The target is methylated-DNA--protein-cysteine methyltransferase from Eleutherozoa, a DNA repair protein. The binding site includes a proline-rich loop and neighboring loops and helices, which carry both nonpolar and charged side chains.

Target sequence: MPSLKKAACDLATVVLATPIGHVTITGCEVGVHKICLTAAKTLPQQSTKIVEVHEEPSHWSASLKECSDWLKKYFENANTIKGLPLPPLHITEFKSDSFSSQVWTKLASDVPAGQTVTYGELAAMLDNPKGARAVGGAMRNNPTPLVVPCHRVLGSGGKLGGFMSDKGIVLKEWLLKHEGASY

Starting minibinder, 71 residues: MRFETVEEAYAFLKREYEKEGVKAPEQYITRAAARLVRLAREHPRAAEQYYMYQLFQIKVYAKNGGRHLGN

All structures and binding outcomes here are computed rather than measured. Each mutant carries one edit to the binder and is compared with the parent, the best design so far.

## Lys63 to His

Lys63, in the binder's third helix, forms a salt bridge with target Asp110 and lies near the like charge of target Lys106. The predicted effect of His on affinity is detrimental. The mutant cannot be placed reliably on the target, but losing the salt bridge probably costs more than easing the repulsion gains.

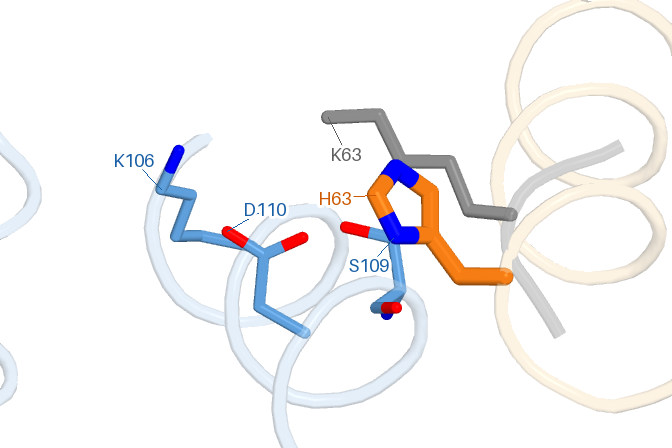
Lys63 to His, with the old side chain gray, the new one orange, and target Lys106, Ser109 and Asp110 blue. Only one of the repeated predictions is pictured each time, with dashes for its possible hydrogen bonds; only those that persist from model to model count as bonds in the text.

## His43 to Tyr

His43, in a binder loop, only grazes target Glu29. With Tyr here, computed affinity is lower than the parent's. The new contacts are uncertain, and so slight an original contact explains little. A larger rigid ring may fit poorly.

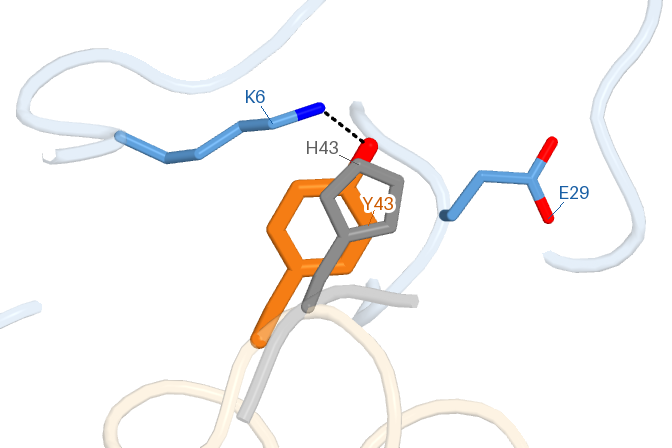
His43 to Tyr, beside target Lys6 and Glu29.

## Phe56 to Ile

Phe56, in the binder's third helix, rests against target Phe94 and Thr105. In the Ile mutant, the binder's modelled hold is essentially unchanged, and the parent is retained. Ile merely brushes Thr105, which suggests that a smaller nonpolar side chain suffices.

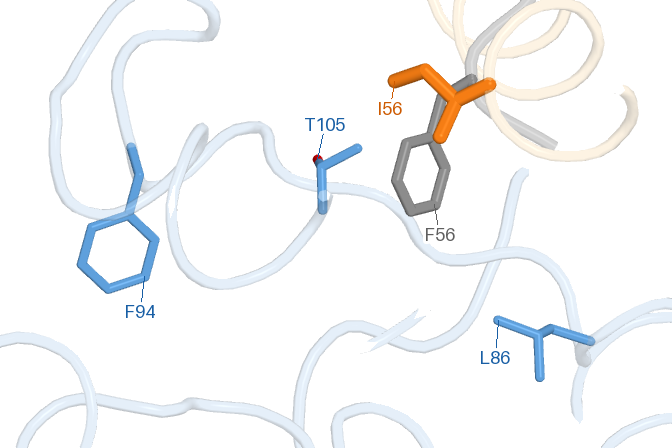
Phe56 to Ile, with target Leu86, Phe94 and Thr105.

## Gln49 to Ile

Gln49, on the same binder helix, lies against target His90 and hydrogen-bonds to it. The edit to Ile is predicted to undermine the interaction. No dependable model of the complex emerges, but a hydrocarbon side chain cannot supply that hydrogen bond, a likely cause.

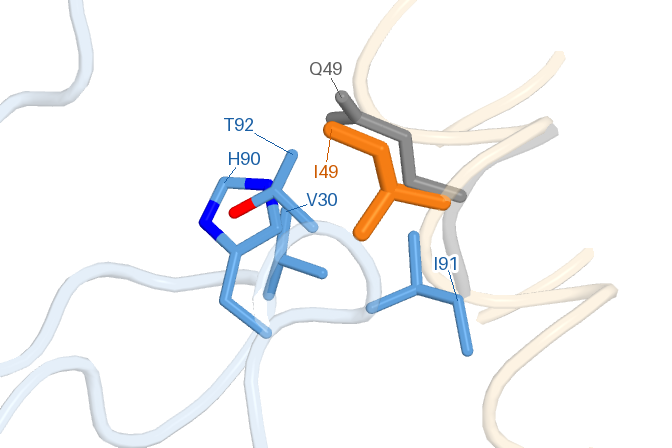
Gln49 to Ile, overlaid on the parent's pose near target Val30, His90, Ile91 and Thr92.

## Tyr61 to Leu

Tyr61, in the binder's third helix, covers target Leu84 and Pro85. If Leu is put in its place, the target is expected to find the binder a looser partner. Leucine's contacts are unresolved, but its branched shape may match proline less well than a flat ring does.

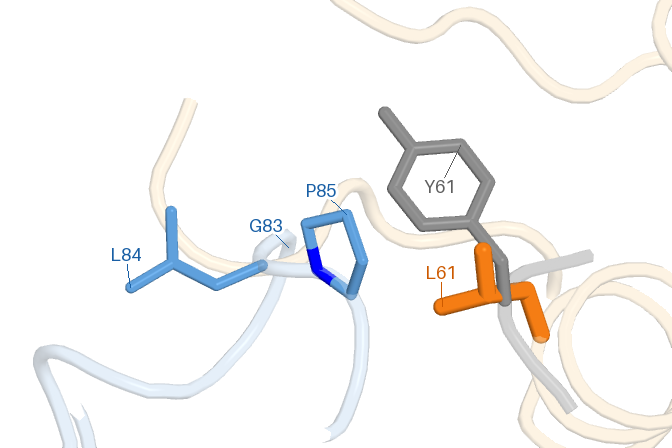
Tyr61 to Leu, overlaid on the parent's pose beside target Gly83, Leu84 and Pro85.

## Asn64 to Glu

Asn64, in the loop after the binder's third helix, hydrogen-bonds to the backbone of target Ala108 and Ser109. The computed effect of Glu on affinity is unfavorable. The bound geometry is unclear, although Glu plausibly fits less well because it is longer and lacks the amide's hydrogen bond donor.

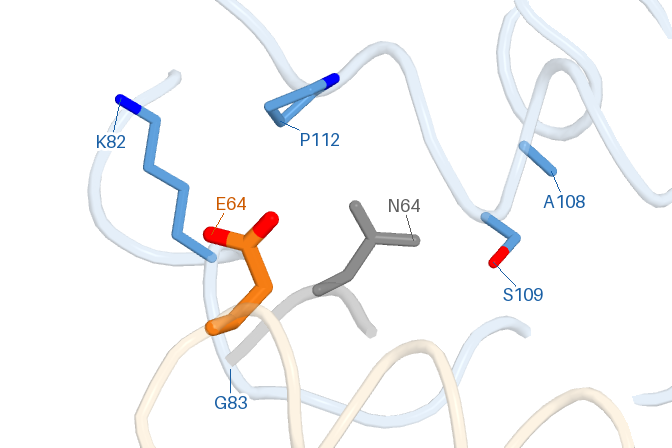
Asn64 to Glu, with target residues including Ala108, Ser109 and Pro112.

## Arg35 to Gly

Arg35, in the binder's second helix, makes a salt bridge with target Glu66. The Gly mutant's predicted affinity is far lower than the parent's, and its position on the target is poorly defined. Glycine removes the charge pair and may also destabilize the helix.

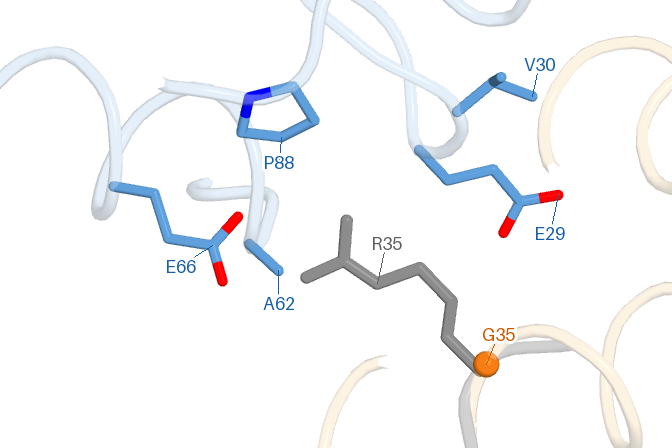
Arg35 to Gly, superimposed on the parent's pose near target Glu29, Ala62 and Glu66.

## Arg31 to Tyr

Binder Arg31, one helical turn before Arg35, also pairs with target Glu66. In the Tyr mutant, the modelled hold is weaker. No trustworthy contacts are available, but the result suggests that this carboxylate favors a positive partner even with Arg35 present.

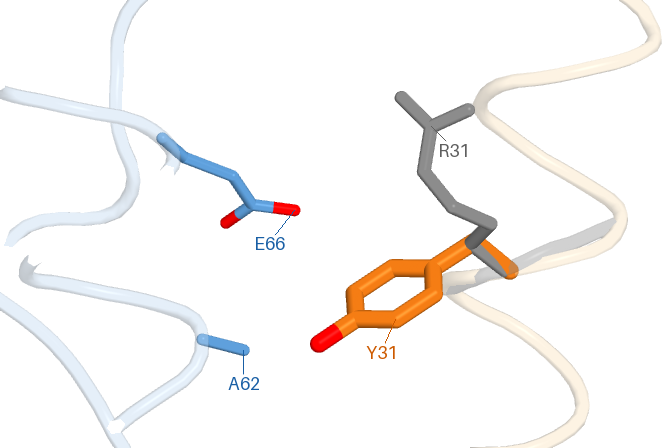
Arg31 to Tyr, superimposed on the parent's pose near target Ala62 and Glu66.

## Phe56 to Tyr

This edit adds a hydroxyl to the binder ring that meets target Phe94 and Thr105. The interaction is predicted to be severely undermined, and the mutant has no well-defined placement. Since Ile is tolerated, the likely difficulty is fitting extra length and polarity into largely nonpolar surroundings.

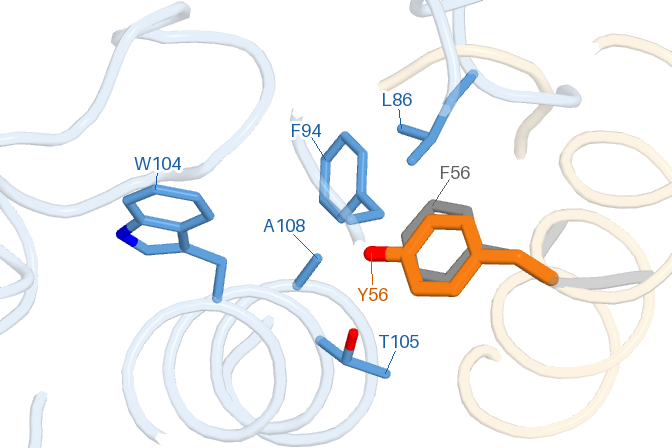
Phe56 to Tyr, overlaid on the parent's pose among target Leu86, Phe94, Trp104, Thr105 and Ala108.

## Leu39 to Met

Leu39, in the binder's second helix, leans on target Glu29. With Met installed, the binder is expected to be a looser partner. Where Met settles is uncertain, but its more flexible chain may cost more to hold in place.

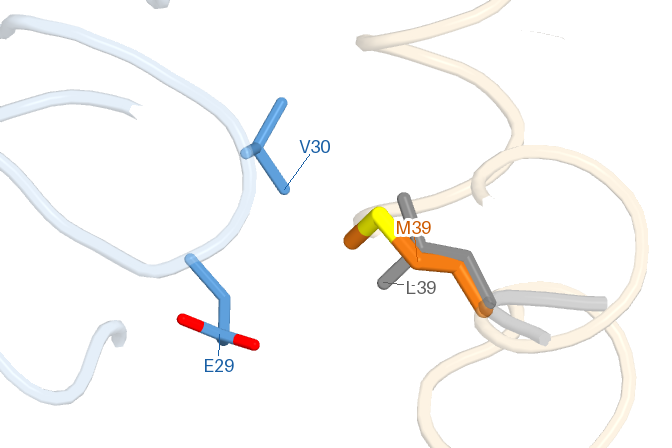
Leu39 to Met, beside target Glu29 and Val30.

## Tyr50 to Glu

Tyr50, in the binder's third helix, sits against target Val30. The predicted effect of Glu on affinity is strongly detrimental. The complex cannot be modelled with confidence, but Glu probably sacrifices nonpolar packing and may be repelled by nearby target Glu29.

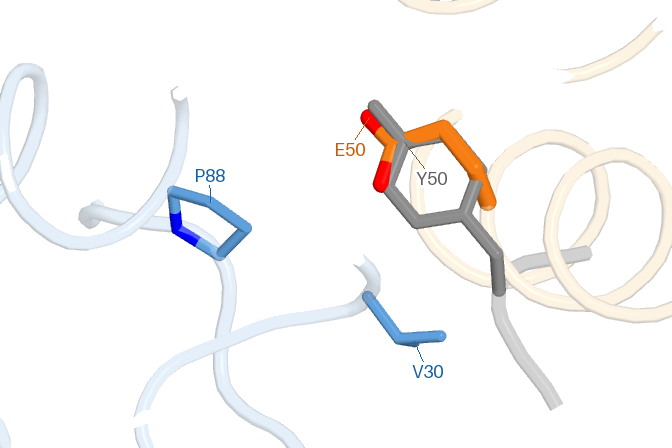
Tyr50 to Glu, with target Val30 and Pro88.

## Tyr53 to Arg

Tyr53, in the binder's third helix, packs against target Pro88 and Leu89 and hydrogen-bonds to the backbone of target Pro87. The Arg mutant's computed affinity falls far below the parent's. Its contacts remain undetermined, but a flexible, charged chain is presumably a poor substitute for a ring on this nonpolar loop.

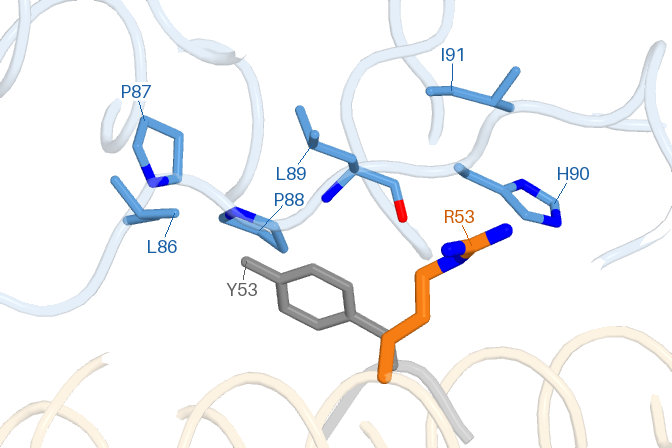
Tyr53 to Arg, along target Leu86 through Ile91.

## Arg35 to Asn

Here a short, neutral amide replaces the binder's Arg35, a salt-bridge partner of target Glu66. The modelled hold is weaker, with no reliable bound arrangement. Both Asn and Gly lack arginine's charge and reach, which likely accounts for their shared disadvantage.

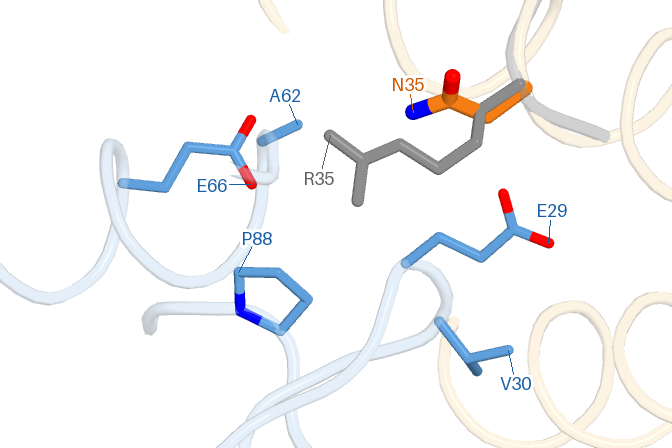
Arg35 to Asn, overlaid on the parent's pose near target Glu29, Ala62 and Glu66.

## His43 to Asn

This edit replaces the binder's loop histidine, which lightly touches target Glu29, with an amide. Asn is predicted to reinforce the interaction, and the mutant becomes the parent. Asn43 hydrogen-bonds to Glu29, so the gain probably comes from turning a glancing contact into a specific one.

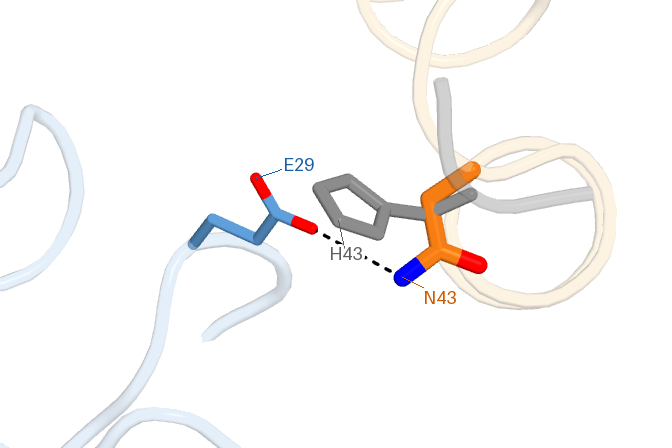
His43 to Asn, beside target Glu29.

## Asn43 to Arg

The parent's Asn43 offers target Glu29 a hydrogen bond but no opposite charge. If Arg is introduced, the target is expected to find the binder a tighter partner, so this edit is carried forward. Arg43 forms a salt bridge with Glu29 and a hydrogen bond to the backbone of target Ala8. Elsewhere, binder Leu39 gains contact with target Val30, and binder Tyr61 with target Gly83. Charge pairing is the likely benefit, perhaps aided by the added packing.

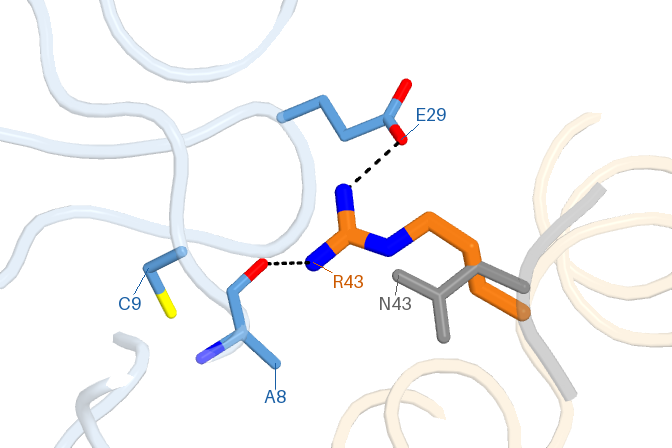
Asn43 to Arg, with target Ala8, Cys9 and Glu29.

## Tyr53 to Phe

In this parent, binder Tyr53 lies across target Pro87, Pro88 and Leu89 and hydrogen-bonds to the Pro87 backbone. The computed effect of Phe on affinity is beneficial, and it joins Arg43 in the new parent. Phe53 keeps the packing without the hydrogen bond. The ring seems to be what matters, and the hydroxyl's bond may not repay the cost of removing it from water.

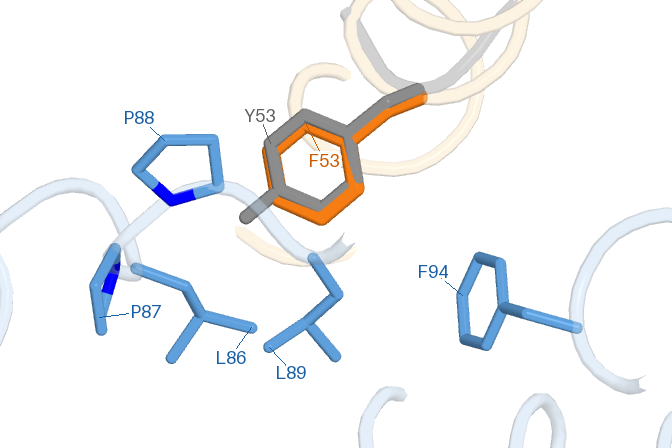
Tyr53 to Phe, with target Leu86 through Leu89 and Phe94.

## Arg43 to Lys

Binder Arg43 still pairs with target Glu29, although the current parent's model lacks the bond to target Ala8. The Lys mutant's predicted affinity is about the same as the parent's, so Arg stays. Lys43 also forms the salt bridge, suggesting that positive charge matters more than the group that carries it.

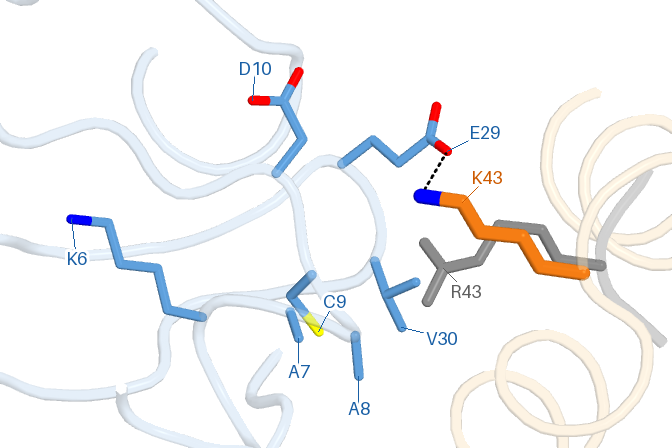
Arg43 to Lys, near target Lys6 through Asp10, Glu29 and Val30.

## What the target favors

The best design combines His43 to Arg with Tyr53 to Phe. It is predicted to bind far better than the starting design, and its interface is modelled with confidence.

Final sequence: MRFETVEEAYAFLKREYEKEGVKAPEQYITRAAARLVRLARERPRAAEQYYMFQLFQIKVYAKNGGRHLGN

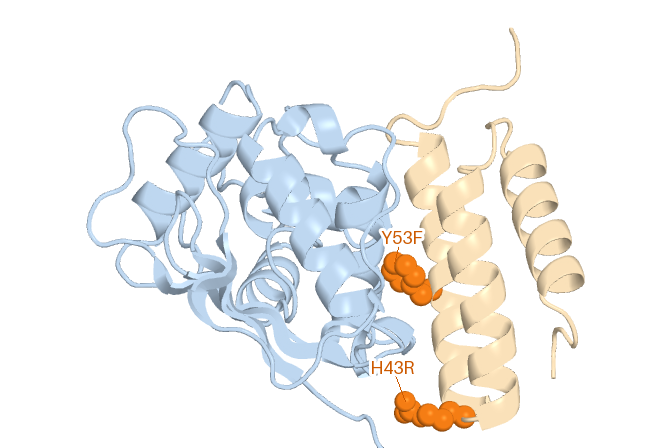
The final complex, with the target pale blue, the binder pale orange, and binder Arg43 and Phe53 as orange spheres.

The predictions favor aromatic packing along the target's proline-rich loop: binder Phe53 on target Pro87 through Leu89, Tyr61 on target Leu84 and Pro85, and Tyr50 on target Val30 and Pro88. Binder position 56 suits a nonpolar residue, either Phe or Ile. Binder Pro25, Tyr28, Gln57 and Val60 also contact this loop, though no mutant tests them.

Around this patch, the predictions favor long, positive side chains facing the target's acids: binder Arg31 and Arg35 at Glu66, Arg or Lys at binder position 43 for Glu29, and binder Lys63 at Asp110. They also favor keeping the binder's amides, Gln49 for target His90 and Asn64 for the backbone of target Ser109.

The largest predicted penalties in the binder come from replacing the ring at 50 or 53 with a charged residue, adding a hydroxyl at 56, or placing Gly at 35. Tyr at 31 or 43, Asn at 35, Met at 39, Ile at 49, Leu at 61, His at 63 and Glu at 64 are also disfavored.